# An antibody Fv against a Streptomyces DUF3263 protein

The starting design is an antibody Fv whose heavy-chain and light-chain loops sit against a DUF3263 domain-containing protein from Streptomyces. Residues are numbered sequentially along each chain, not by an antibody scheme.

Target sequence: MSEDERDEERDAADAGAGAGARTPADASGLSGLSDRDLAVLDVERRGWPGPGAKERAIREQLEMSPTRYYQLLNALLDDRRALEHDPMTVNRLRRRREAQRARR

Starting design: VH: EVQLQQSGAELVKAGASVKLSCPASGLSITYGFMHWVKQRPEQGLEWIGRIYPYKGLTKFDPKFQGKATITADTSSNTAYLQLSSLTSEDTAVYYCARSDGFTARYWGQGTTLTVSS VL: DIQMTQSSSSFSVSLGDRVTITCKATEDISNFLAWYQQKPGSAPRLLISGASNLQTGVPSRFSGSGSGKDYTLSITSLQTEDVATYYCQQSDKVPYTFGGGTKLEIK

The predicted pose of the binder on its target:
Amino acid sequence: MSEDERDEERDAADAGAGAGARTPADASGLSGLSDRDLAVLDVERRGWPGPGAKERAIREQLEMSPTRYYQLLNALLDDRRALEHDPMTVNRLRRRREAQRARR
Amino acid sequence: EVQLQQSGAELVKAGASVKLSCPASGLSITYGFMHWVKQRPEQGLEWIGRIYPYKGLTKFDPKFQGKATITADTSSNTAYLQLSSLTSEDTAVYYCARSDGFTARYWGQGTTLTVSS
Amino acid sequence: DIQMTQSSSSFSVSLGDRVTITCKATEDISNFLAWYQQKPGSAPRLLISGASNLQTGVPSRFSGSGSGKDYTLSITSLQTEDVATYYCQQSDKVPYTFGGGTKLEIK
């Protein structure tokens, strides 16, 4: 039985947000990170020869605008599940974001 | 050059299990998604499931849960599909495919599975 | 689960024709839609990703369009090598379902 059937996320707010709760992906279908979330973190984990190459990968491989990509990334940096999944990448990016905010 | 060089054709008896392999070359499977797709003779494509090998995370179409198991071995750069309790409805070509995001850019040549009584 | 419906299972076409293949999703898939070409005995080939992004090496006579639930693959000036079966696939939500396919046949 799939955990995406669990009642605690069954109300109207949960139907679209089930993917946002921290659960193992194989635990009866309850969501961990979505495949899109995993792909965003993977783009950030890889090194890129330059910002142009990264942007092309975002548009072509992830099939989204850079604006949408960075909105998702910023939300992931505040998501407990992303930190648990890839703490090195998330902590590095959190430090970068804090440094950028400090320079303002 | 990226290649997904699937294992050869299989003839297997009903009730048995089979494990199909998809060794990859030209890229590491670790940080992408490896998908399995079924195509019965003269029929369309059916998505079975995928694995994210970095963490071993799998997702399946519900109709293949209990039938299909997807695994990966990052040290041999190979994805696997295991099918259990085989019936004639499992006779098909099985493709492995690789996506970096969500669409499968690289495809294996397919493995033909024939299930005999 | 999101179901993908292609409007026709086959078309009879002539060389040089403009061909339009449609694909309808049961819910909004936000342009997470791919088109594949498959010839007999071969694996599918990715033509278009993200509804409209033509893949490298695919002839410019192919194009994709659409949004929401409704998507279209267009082939202008059909060539002999375009005779194949065409599948759409959504990649918005697991399971990543395919359409039933549309086979092009020469008249």
């Amino acid at each position: 039985m799939s955990e995406d059937e669990r009642d605690e996320e069954r109300d109207a707010a949960d139907a679209g947000a089930g993917a946002g709760a921290r659960t193992p992906a194989d635990a009866s279908g309850l969501s961990g990170l979505s495949d899109r979330d995993l792909a965003v973190l993977d783009v950030e984990r890889r090194g890129w020869p330059g910002p142009g190459a990264k942007e092309r990968a975002i548009r072509e491989q992830l099939e989204m605008s850079p604006t949408r990509y960075y909105q998702l990334l910023n939300a992931l940096l505040d998501d407990r599940r992303a930190l648990e999944h890839d703490p090195m990448t998330v902590n590095r990016l959190r430090r970068r974001r804090e440094a950028q905010r400090a320079r303002r | 050059e990226v290649q997904l060089q699937q294992s050869g054709a299989e003839l297997v008896k009903a009730g048995a299990s089979v494990k199909l392999s998809c060794p990859a070359s030209g890229l590491s499977i670790t940080y992408g998604f490896m998908h399995w797709v079924k195509q019965r003779p003269e029929q369309g494509l059916e998505w079975i499931g995928r694995i994210y090998p970095y963490k071993g995370l799998t997702k399946f179409d519900p109709k293949f849960q209990g039938k299909a198991t997807i695994t990966a071995d990052t040290s041999s750069n190979t994805a696997y599909l295991q099918l259990s309790s085989l019936t004639s409805e499992d006779t098909a070509v099985y493709y492995c495919a690789r996506s970096d995001g969500f669409t499968a850019r690289y495809w294996g040549q397919g493995t033909t599975l024939t299930v005999s009584s | 689960d999101i179901q993908m419906t292609q409007s026709s299972s086959s078309f009879s076409v002539s060389l040089g024709d403009r061909v339009t293949i449609t694909c309808k999703a049961t819910e909004d898939i936000s342009n997470f839609l791919a088109w594949y070409q498959q010839k007999p005995g071969s694996a599918p080939r990715l033509l278009i990703s993200g509804a409209s992004n033509l893949q490298t090496g695919v002839p410019s006579r192919f194009s994709g369009s659409g949004s929401g639930k409704d998507y279209t693959l267009s082939i202008t000036s059909l060539q002999t090598e375009d005779v194949a079966t065409y599948y759409c696939q959504q990649s918005d939500k697991v399971p990543y379902t395919f359409g039933g396919g549309t086979k092009l046949e020469i008249k």

The heavy chain covers a helical stretch of the target from Asp35 to Arg45 and reaches the target's His85. The light chain meets the target's Arg36, and both chains contact its Asp35 and Glu63. All structures and binding effects here are computed rather than measured, so they may be mistaken.

Each round makes one substitution in the parent sequence, the best design so far.

## CDR-H3 and CDR-L3

Round 1. Heavy-chain Gly101 only grazes the target's Gln61. True or false: Gly101Glu would cost the binder some of its binding.

Prediction: True, and the loss is large. No reliable pose emerges. The new acid may be repelled by the target's nearby Glu60 and Glu63.

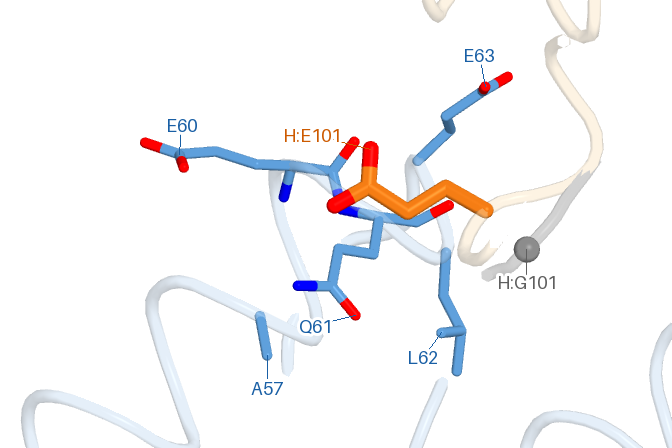
Heavy-chain Gly101Glu overlaid on the parent pose near target Glu60, Gln61 and Glu63, with the old side chain gray, the new one orange and target residues blue. In every panel, a dashed line is a polar contact in that particular model; some don't hold up in repeat predictions, and the text doesn't count them.

Round 2. Light-chain Tyr96 rests against the target's Asp35 and hydrogen-bonds to it. Does Tyr96Phe favour binding or disfavour it?

Prediction: Disfavours it, and the placement becomes uncertain. Phenylalanine lacks only the hydroxyl, so that hydrogen bond probably matters.

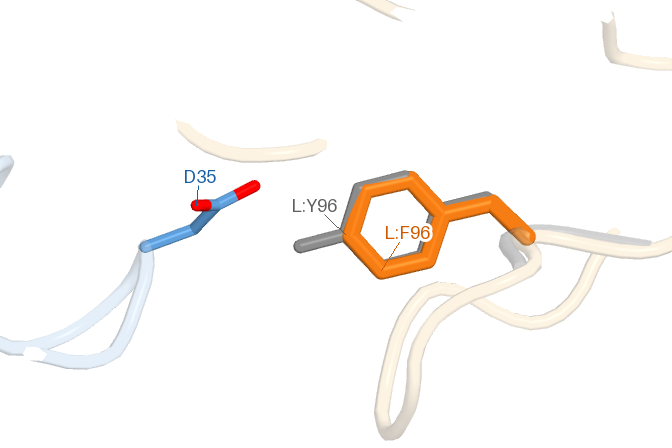
Light-chain Tyr96Phe overlaid on the parent pose beside target Asp35.

## The heavy-chain loops across the target helices

Round 3. Heavy-chain Tyr52 lies against the target's Leu38 and hydrogen-bonds to its Arg45. What happens to binding when the binder carries Tyr52Ile?

Prediction: Binding probably stays level. Isoleucine still touches Leu38, though the hydrogen bond goes and heavy-chain Phe33 loses its own Leu38 contact. Nonpolar packing seems sufficient here. The parent keeps tyrosine.

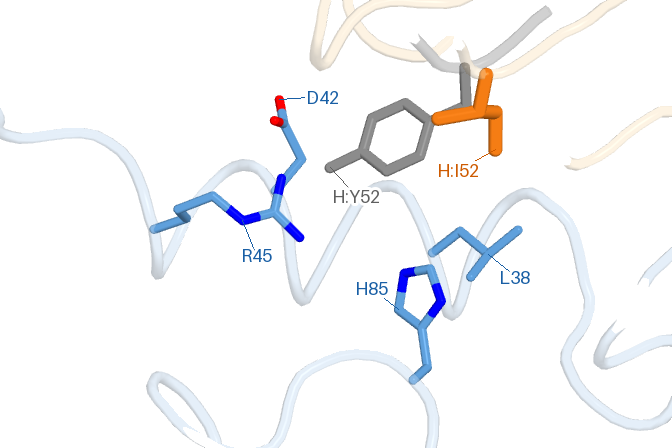
Heavy-chain Tyr52Ile with target Leu38, Asp42, Arg45 and His85.

Round 4. Does Tyr52Glu, replacing the same heavy-chain contact with the target's Leu38 and Arg45, weaken the interaction?

Prediction: Yes, greatly, leaving no dependable pose. Glutamate could in principle pair with Arg45, but it likely suits neither the nonpolar Leu38 nor the target's acidic Asp42.

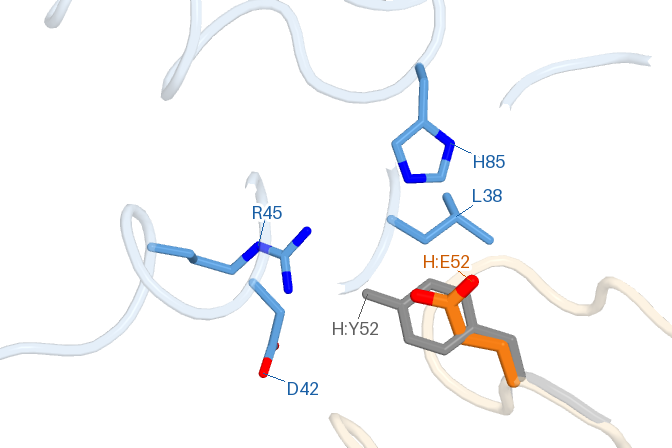
Heavy-chain Tyr52Glu overlaid on the parent pose near target Leu38, Asp42 and Arg45.

Round 5. Following heavy-chain Gly101Asp, at the glycine that brushes the target's Gln61, how does the binder compare with the parent sequence?

Prediction: It binds far worse and cannot be placed with confidence. Shortening the acid does not help, consistent with repulsion from the target's glutamates.

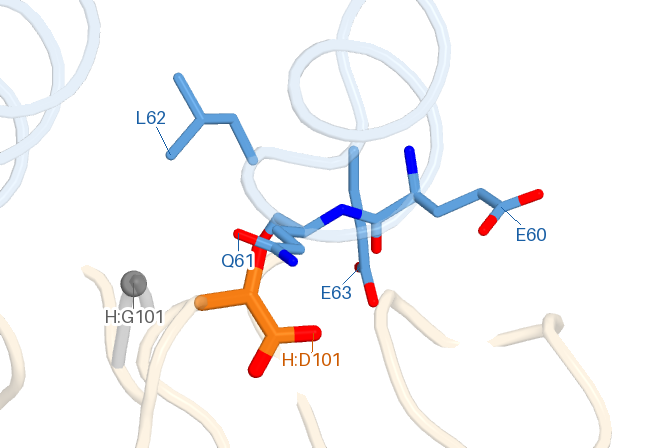
Heavy-chain Gly101Asp with target Glu60, Gln61, Leu62 and Glu63.

Round 6. True or false: heavy-chain Gly101Ser, at that same light contact with the target's Gln61, would reduce binding.

Prediction: False; binding is retained. In a shifted pose, serine touches the target's Glu63 and heavy-chain Phe102 reaches its Ala39. Heavy-chain Asp100 leaves Gln61, and heavy-chain Thr103 loses its hydrogen bond to Glu63. A small neutral side chain appears tolerable, but the parent keeps glycine.

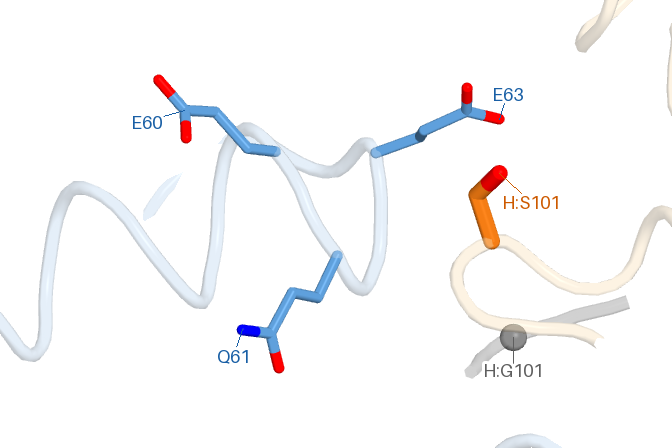
Heavy-chain Gly101Ser near target Glu60, Gln61 and Glu63, with the parent overlaid on the new pose.

Round 7. Heavy-chain Phe33 presses against the target's Asp35 and Leu38. Does Phe33His favour binding or disfavour it?

Prediction: Strongly disfavours it, with no trustworthy pose. The smaller, more polar ring probably covers Leu38 poorly.

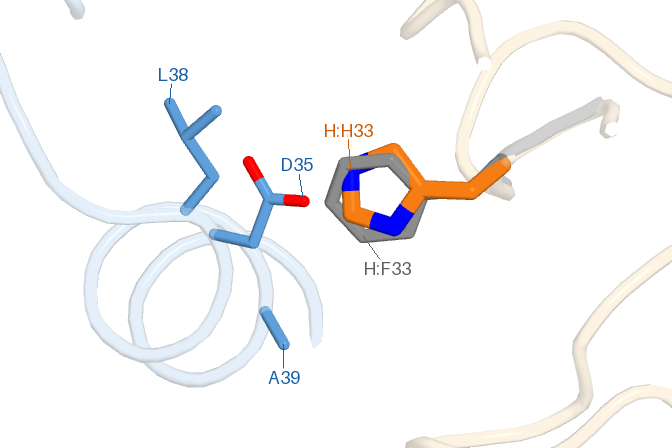
Heavy-chain Phe33His overlaid on the parent pose near target Asp35, Leu38 and Ala39.

Round 8. What happens to binding when Tyr52Asp replaces the heavy-chain ring that meets the target's Leu38 and Arg45?

Prediction: Binding probably deteriorates sharply, and the pose is unresolved. Like glutamate, aspartate would put negative charge near the target's Asp42 while offering Leu38 little nonpolar surface.

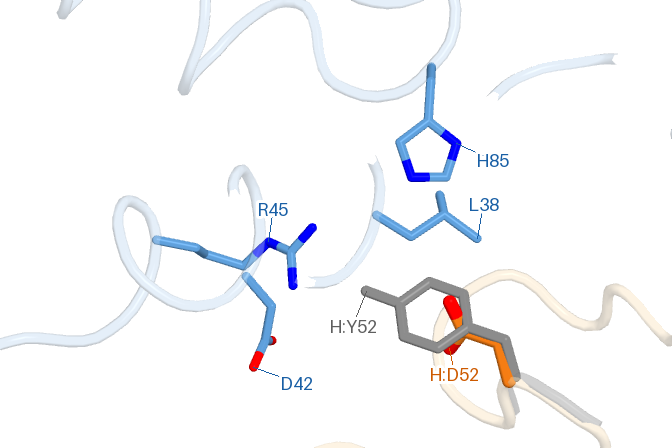
Heavy-chain Tyr52Asp overlaid on the parent pose near target Leu38, Asp42 and Arg45.

Round 9. Heavy-chain Thr58, in CDR-H2, has no consistent contact with the target. Does Thr58Val weaken the interaction?

Prediction: No, it is essentially unaffected. Valine also stays out of contact, although the pose moves. Heavy-chain Tyr52 and Tyr54 reach the target's His85, while Tyr54 leaves its Arg45 and light-chain Tyr96 stops packing against its Asp35. These changes seem to balance, and threonine stays.

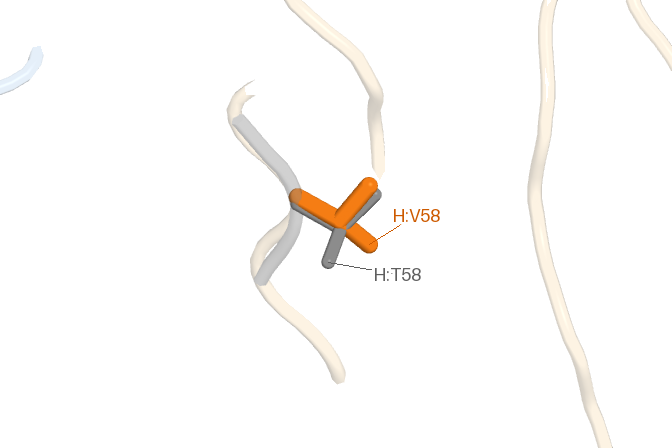
Heavy-chain Thr58Val, with the parent overlaid on the new pose and no target residue close enough to draw.

Round 10. Heavy-chain Arg50 lies against the target's Asp35 and forms a salt bridge with it. Following Arg50Pro, how does the binder compare with the parent sequence?

Prediction: It binds much worse, without a well-defined pose. Losing the charge pair is a likely cause, and proline may also distort the backbone.

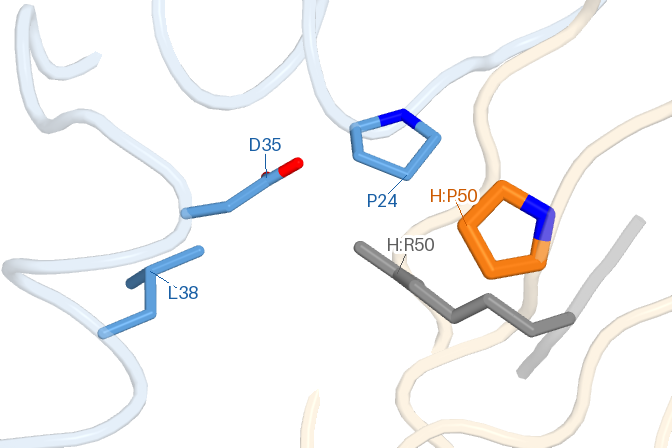
Heavy-chain Arg50Pro with target Pro24, Asp35 and Leu38.

Round 11. True or false: heavy-chain Phe33Ser, replacing the ring against the target's Asp35 and Leu38, would cost some binding.

Prediction: True, binding is lost, and the placement is doubtful. Serine is presumably too small and polar to stand in for the ring, though the contacts do not explain why it does less harm than histidine.

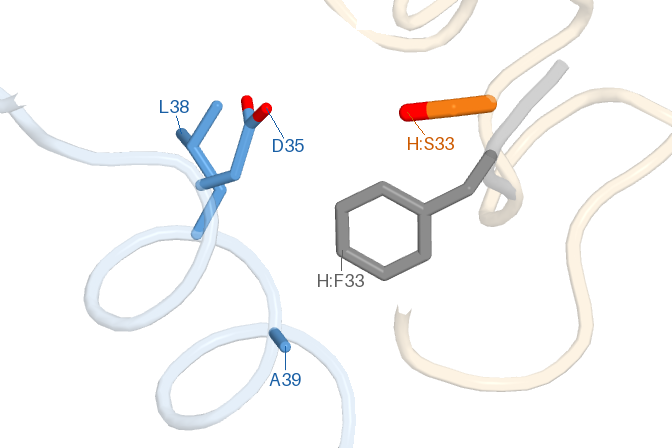
Heavy-chain Phe33Ser with target Asp35, Leu38 and Ala39.

## The flanks at target Arg45 and Arg36

Round 12. Heavy-chain Tyr54, in CDR-H2, leans on the target's Arg45. Does Tyr54Trp favour binding or disfavour it?

Prediction: Favours it. Tryptophan keeps Arg45 and also reaches the target's His85 and Asp86. The pose adjusts, bringing heavy-chain Tyr52 against the target's Asp42. The larger ring plausibly helps by spanning two segments of the target. Tyr54Trp joins the parent sequence.

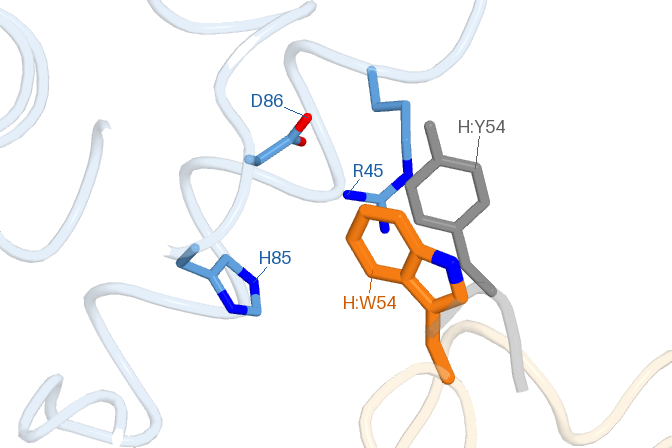
Heavy-chain Tyr54Trp with target Arg45, His85 and Asp86.

Round 13. Light-chain Phe32, in CDR-L1, sits against the target's Arg36. What happens to binding when the binder carries Phe32Arg?

Prediction: Binding probably improves. The arginine still contacts Arg36 despite their like charges, and the pose shifts. Heavy-chain Phe102 gains a backbone-to-backbone hydrogen bond with the target's Gln61. Light-chain Ser49 hydrogen-bonds to the backbone of the target's Glu60, and light-chain Asn53 packs against that residue.

Two interactions disappear: the hydrogen bond from heavy-chain Thr103 to the target's Glu63, and the salt bridge from light-chain Asp92 to Arg36. The arginine's own contacts do not explain the gain, which may come from the new seating. Phe32Arg is carried forward alongside Tyr54Trp.

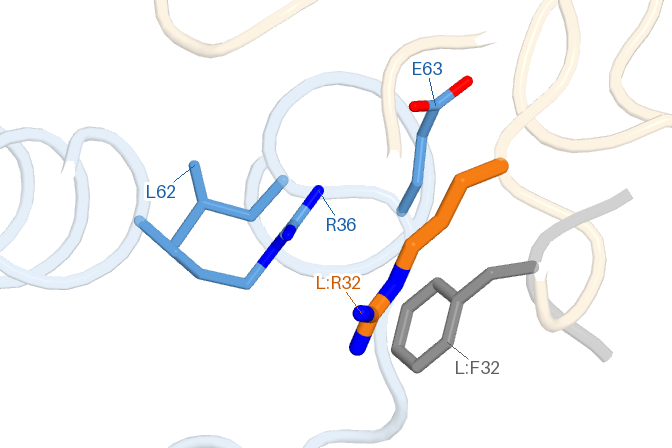
Light-chain Phe32Arg with target Arg36, Leu62 and Glu63.

## CDR-H1 and CDR-H2 along the Asp35 helix

Round 14. Heavy-chain Tyr52 now packs against the target's Leu38, Asp42 and His85, and hydrogen-bonds to its Asp42 and Arg45. Does Tyr52Arg weaken the interaction?

Prediction: Yes, severely. Arginine keeps Leu38, forms a salt bridge with Asp42 and hydrogen-bonds to His85. However, the Glu60 and Gln61 contacts gained in round 13 vanish, and light-chain Arg32 comes near the target's like-charged Arg10. With both acids also faring poorly and isoleucine tolerated, this position seems to need an uncharged side chain.

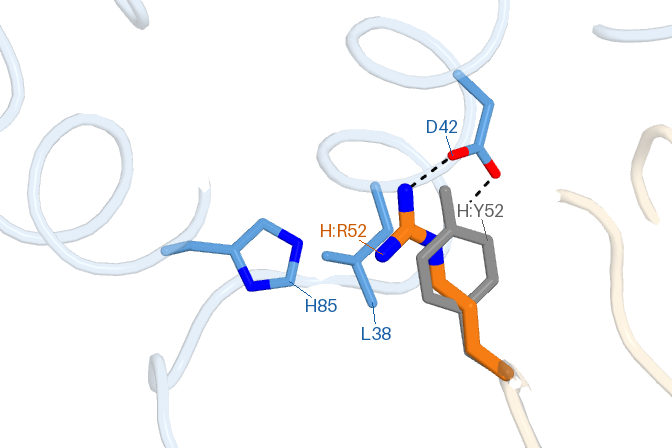
Heavy-chain Tyr52Arg near target Leu38, Asp42 and His85, with the parent overlaid on the new pose.

Round 15. Heavy-chain Arg50 still forms its salt bridge with the target's Asp35. Following Arg50Ala, how does the binder compare with the parent sequence?

Prediction: It binds far worse, and no convincing pose is found. Alanine lacks proline's backbone constraints, so the missing arginine is the likelier explanation for both results.

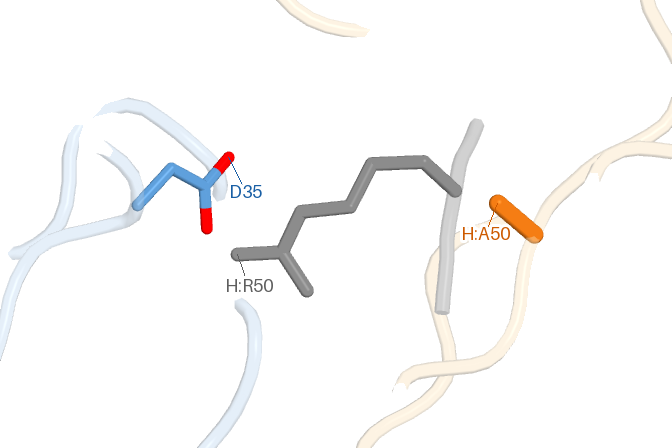
Heavy-chain Arg50Ala beside target Asp35.

Round 16. True or false: heavy-chain Phe33Val, at the position covering the target's Asp35 and Leu38, would give up some binding.

Prediction: True, a great deal. Valine makes no lasting contact with the target. Taken with histidine and serine, this suggests that the site needs both size and nonpolar character.

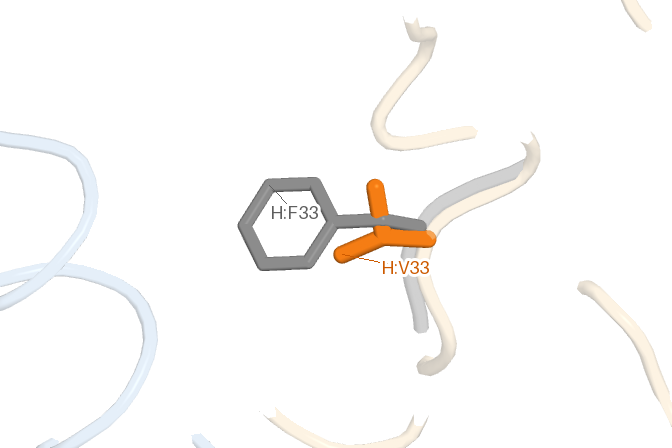
Heavy-chain Phe33Val, with the parent overlaid on the new pose and no target residue close enough to draw.

Round 17. Heavy-chain Lys59 also forms a salt bridge with the target's Asp35. Does Lys59Tyr favour binding or disfavour it?

Prediction: Heavily disfavours it. Tyrosine only skims the target's Ala27, and light-chain Asn53 comes away from the target's Glu60. Heavy-chain Arg50 apparently cannot make up for the lost charge pair.

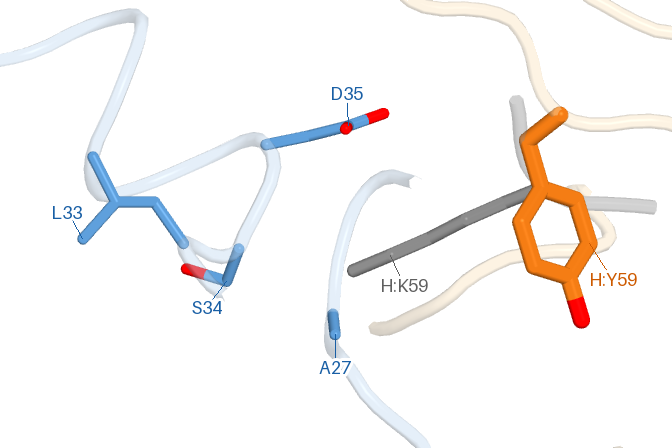
Heavy-chain Lys59Tyr with target Ala27, Leu33, Ser34 and Asp35.

Round 18. Heavy-chain Tyr31 rests on the target's Arg45. What happens to binding when the binder carries Tyr31Phe?

Prediction: Binding probably stays level. Phenylalanine makes the same contact, so the hydroxyl looks dispensable. The parent keeps tyrosine.

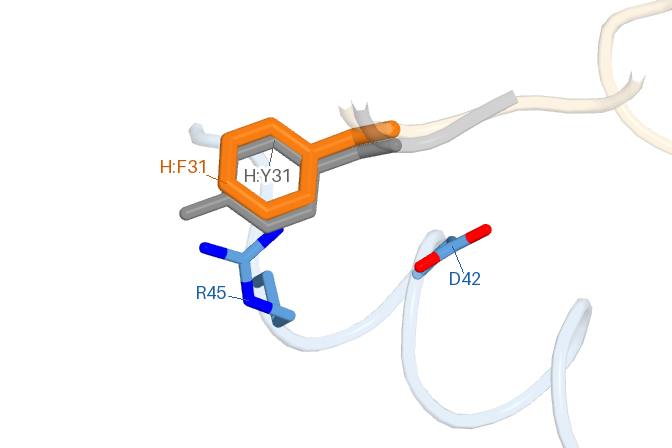
Heavy-chain Tyr31Phe near target Asp42 and Arg45, with the parent overlaid on the new pose.

## The whole interface

The best design carries heavy-chain Tyr54Trp + light-chain Phe32Arg. It is predicted to bind far better than the starting design, with a confidently modelled interface.

Final design: VH: EVQLQQSGAELVKAGASVKLSCPASGLSITYGFMHWVKQRPEQGLEWIGRIYPWKGLTKFDPKFQGKATITADTSSNTAYLQLSSLTSEDTAVYYCARSDGFTARYWGQGTTLTVSS VL: DIQMTQSSSSFSVSLGDRVTITCKATEDISNRLAWYQQKPGSAPRLLISGASNLQTGVPSRFSGSGSGKDYTLSITSLQTEDVATYYCQQSDKVPYTFGGGTKLEIK

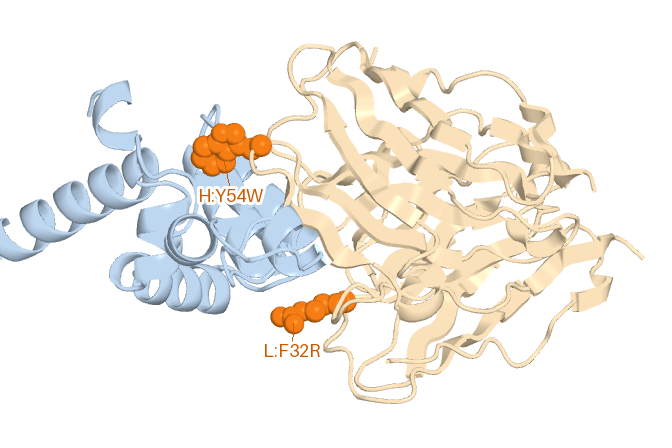
The final complex, with the target pale blue, the binder pale orange and the side chains that differ from the start as orange spheres.

The predictions favour surrounding the target's Asp35 with positive charges at heavy-chain Arg50 and Lys59 and a hydroxyl at light-chain Tyr96. Beside it, the target's Leu38 calls for a large nonpolar ring at heavy-chain 33 and an uncharged, hydrophobic side chain at heavy-chain 52.

Around the target's Arg45, they favour tryptophan at heavy-chain 54, reaching its His85 and Asp86, and accept tyrosine or phenylalanine at heavy-chain 31. On the other flank, they prefer arginine to phenylalanine at light-chain 32, in a pose that engages the target's Glu60 and Gln61. Heavy-chain 101 is best kept small and neutral.

They argue against acids at heavy-chain 101, either charge at heavy-chain 52, smaller or polar residues at heavy-chain 33, and removing any of the salt bridges or the hydrogen bond to the target's Asp35.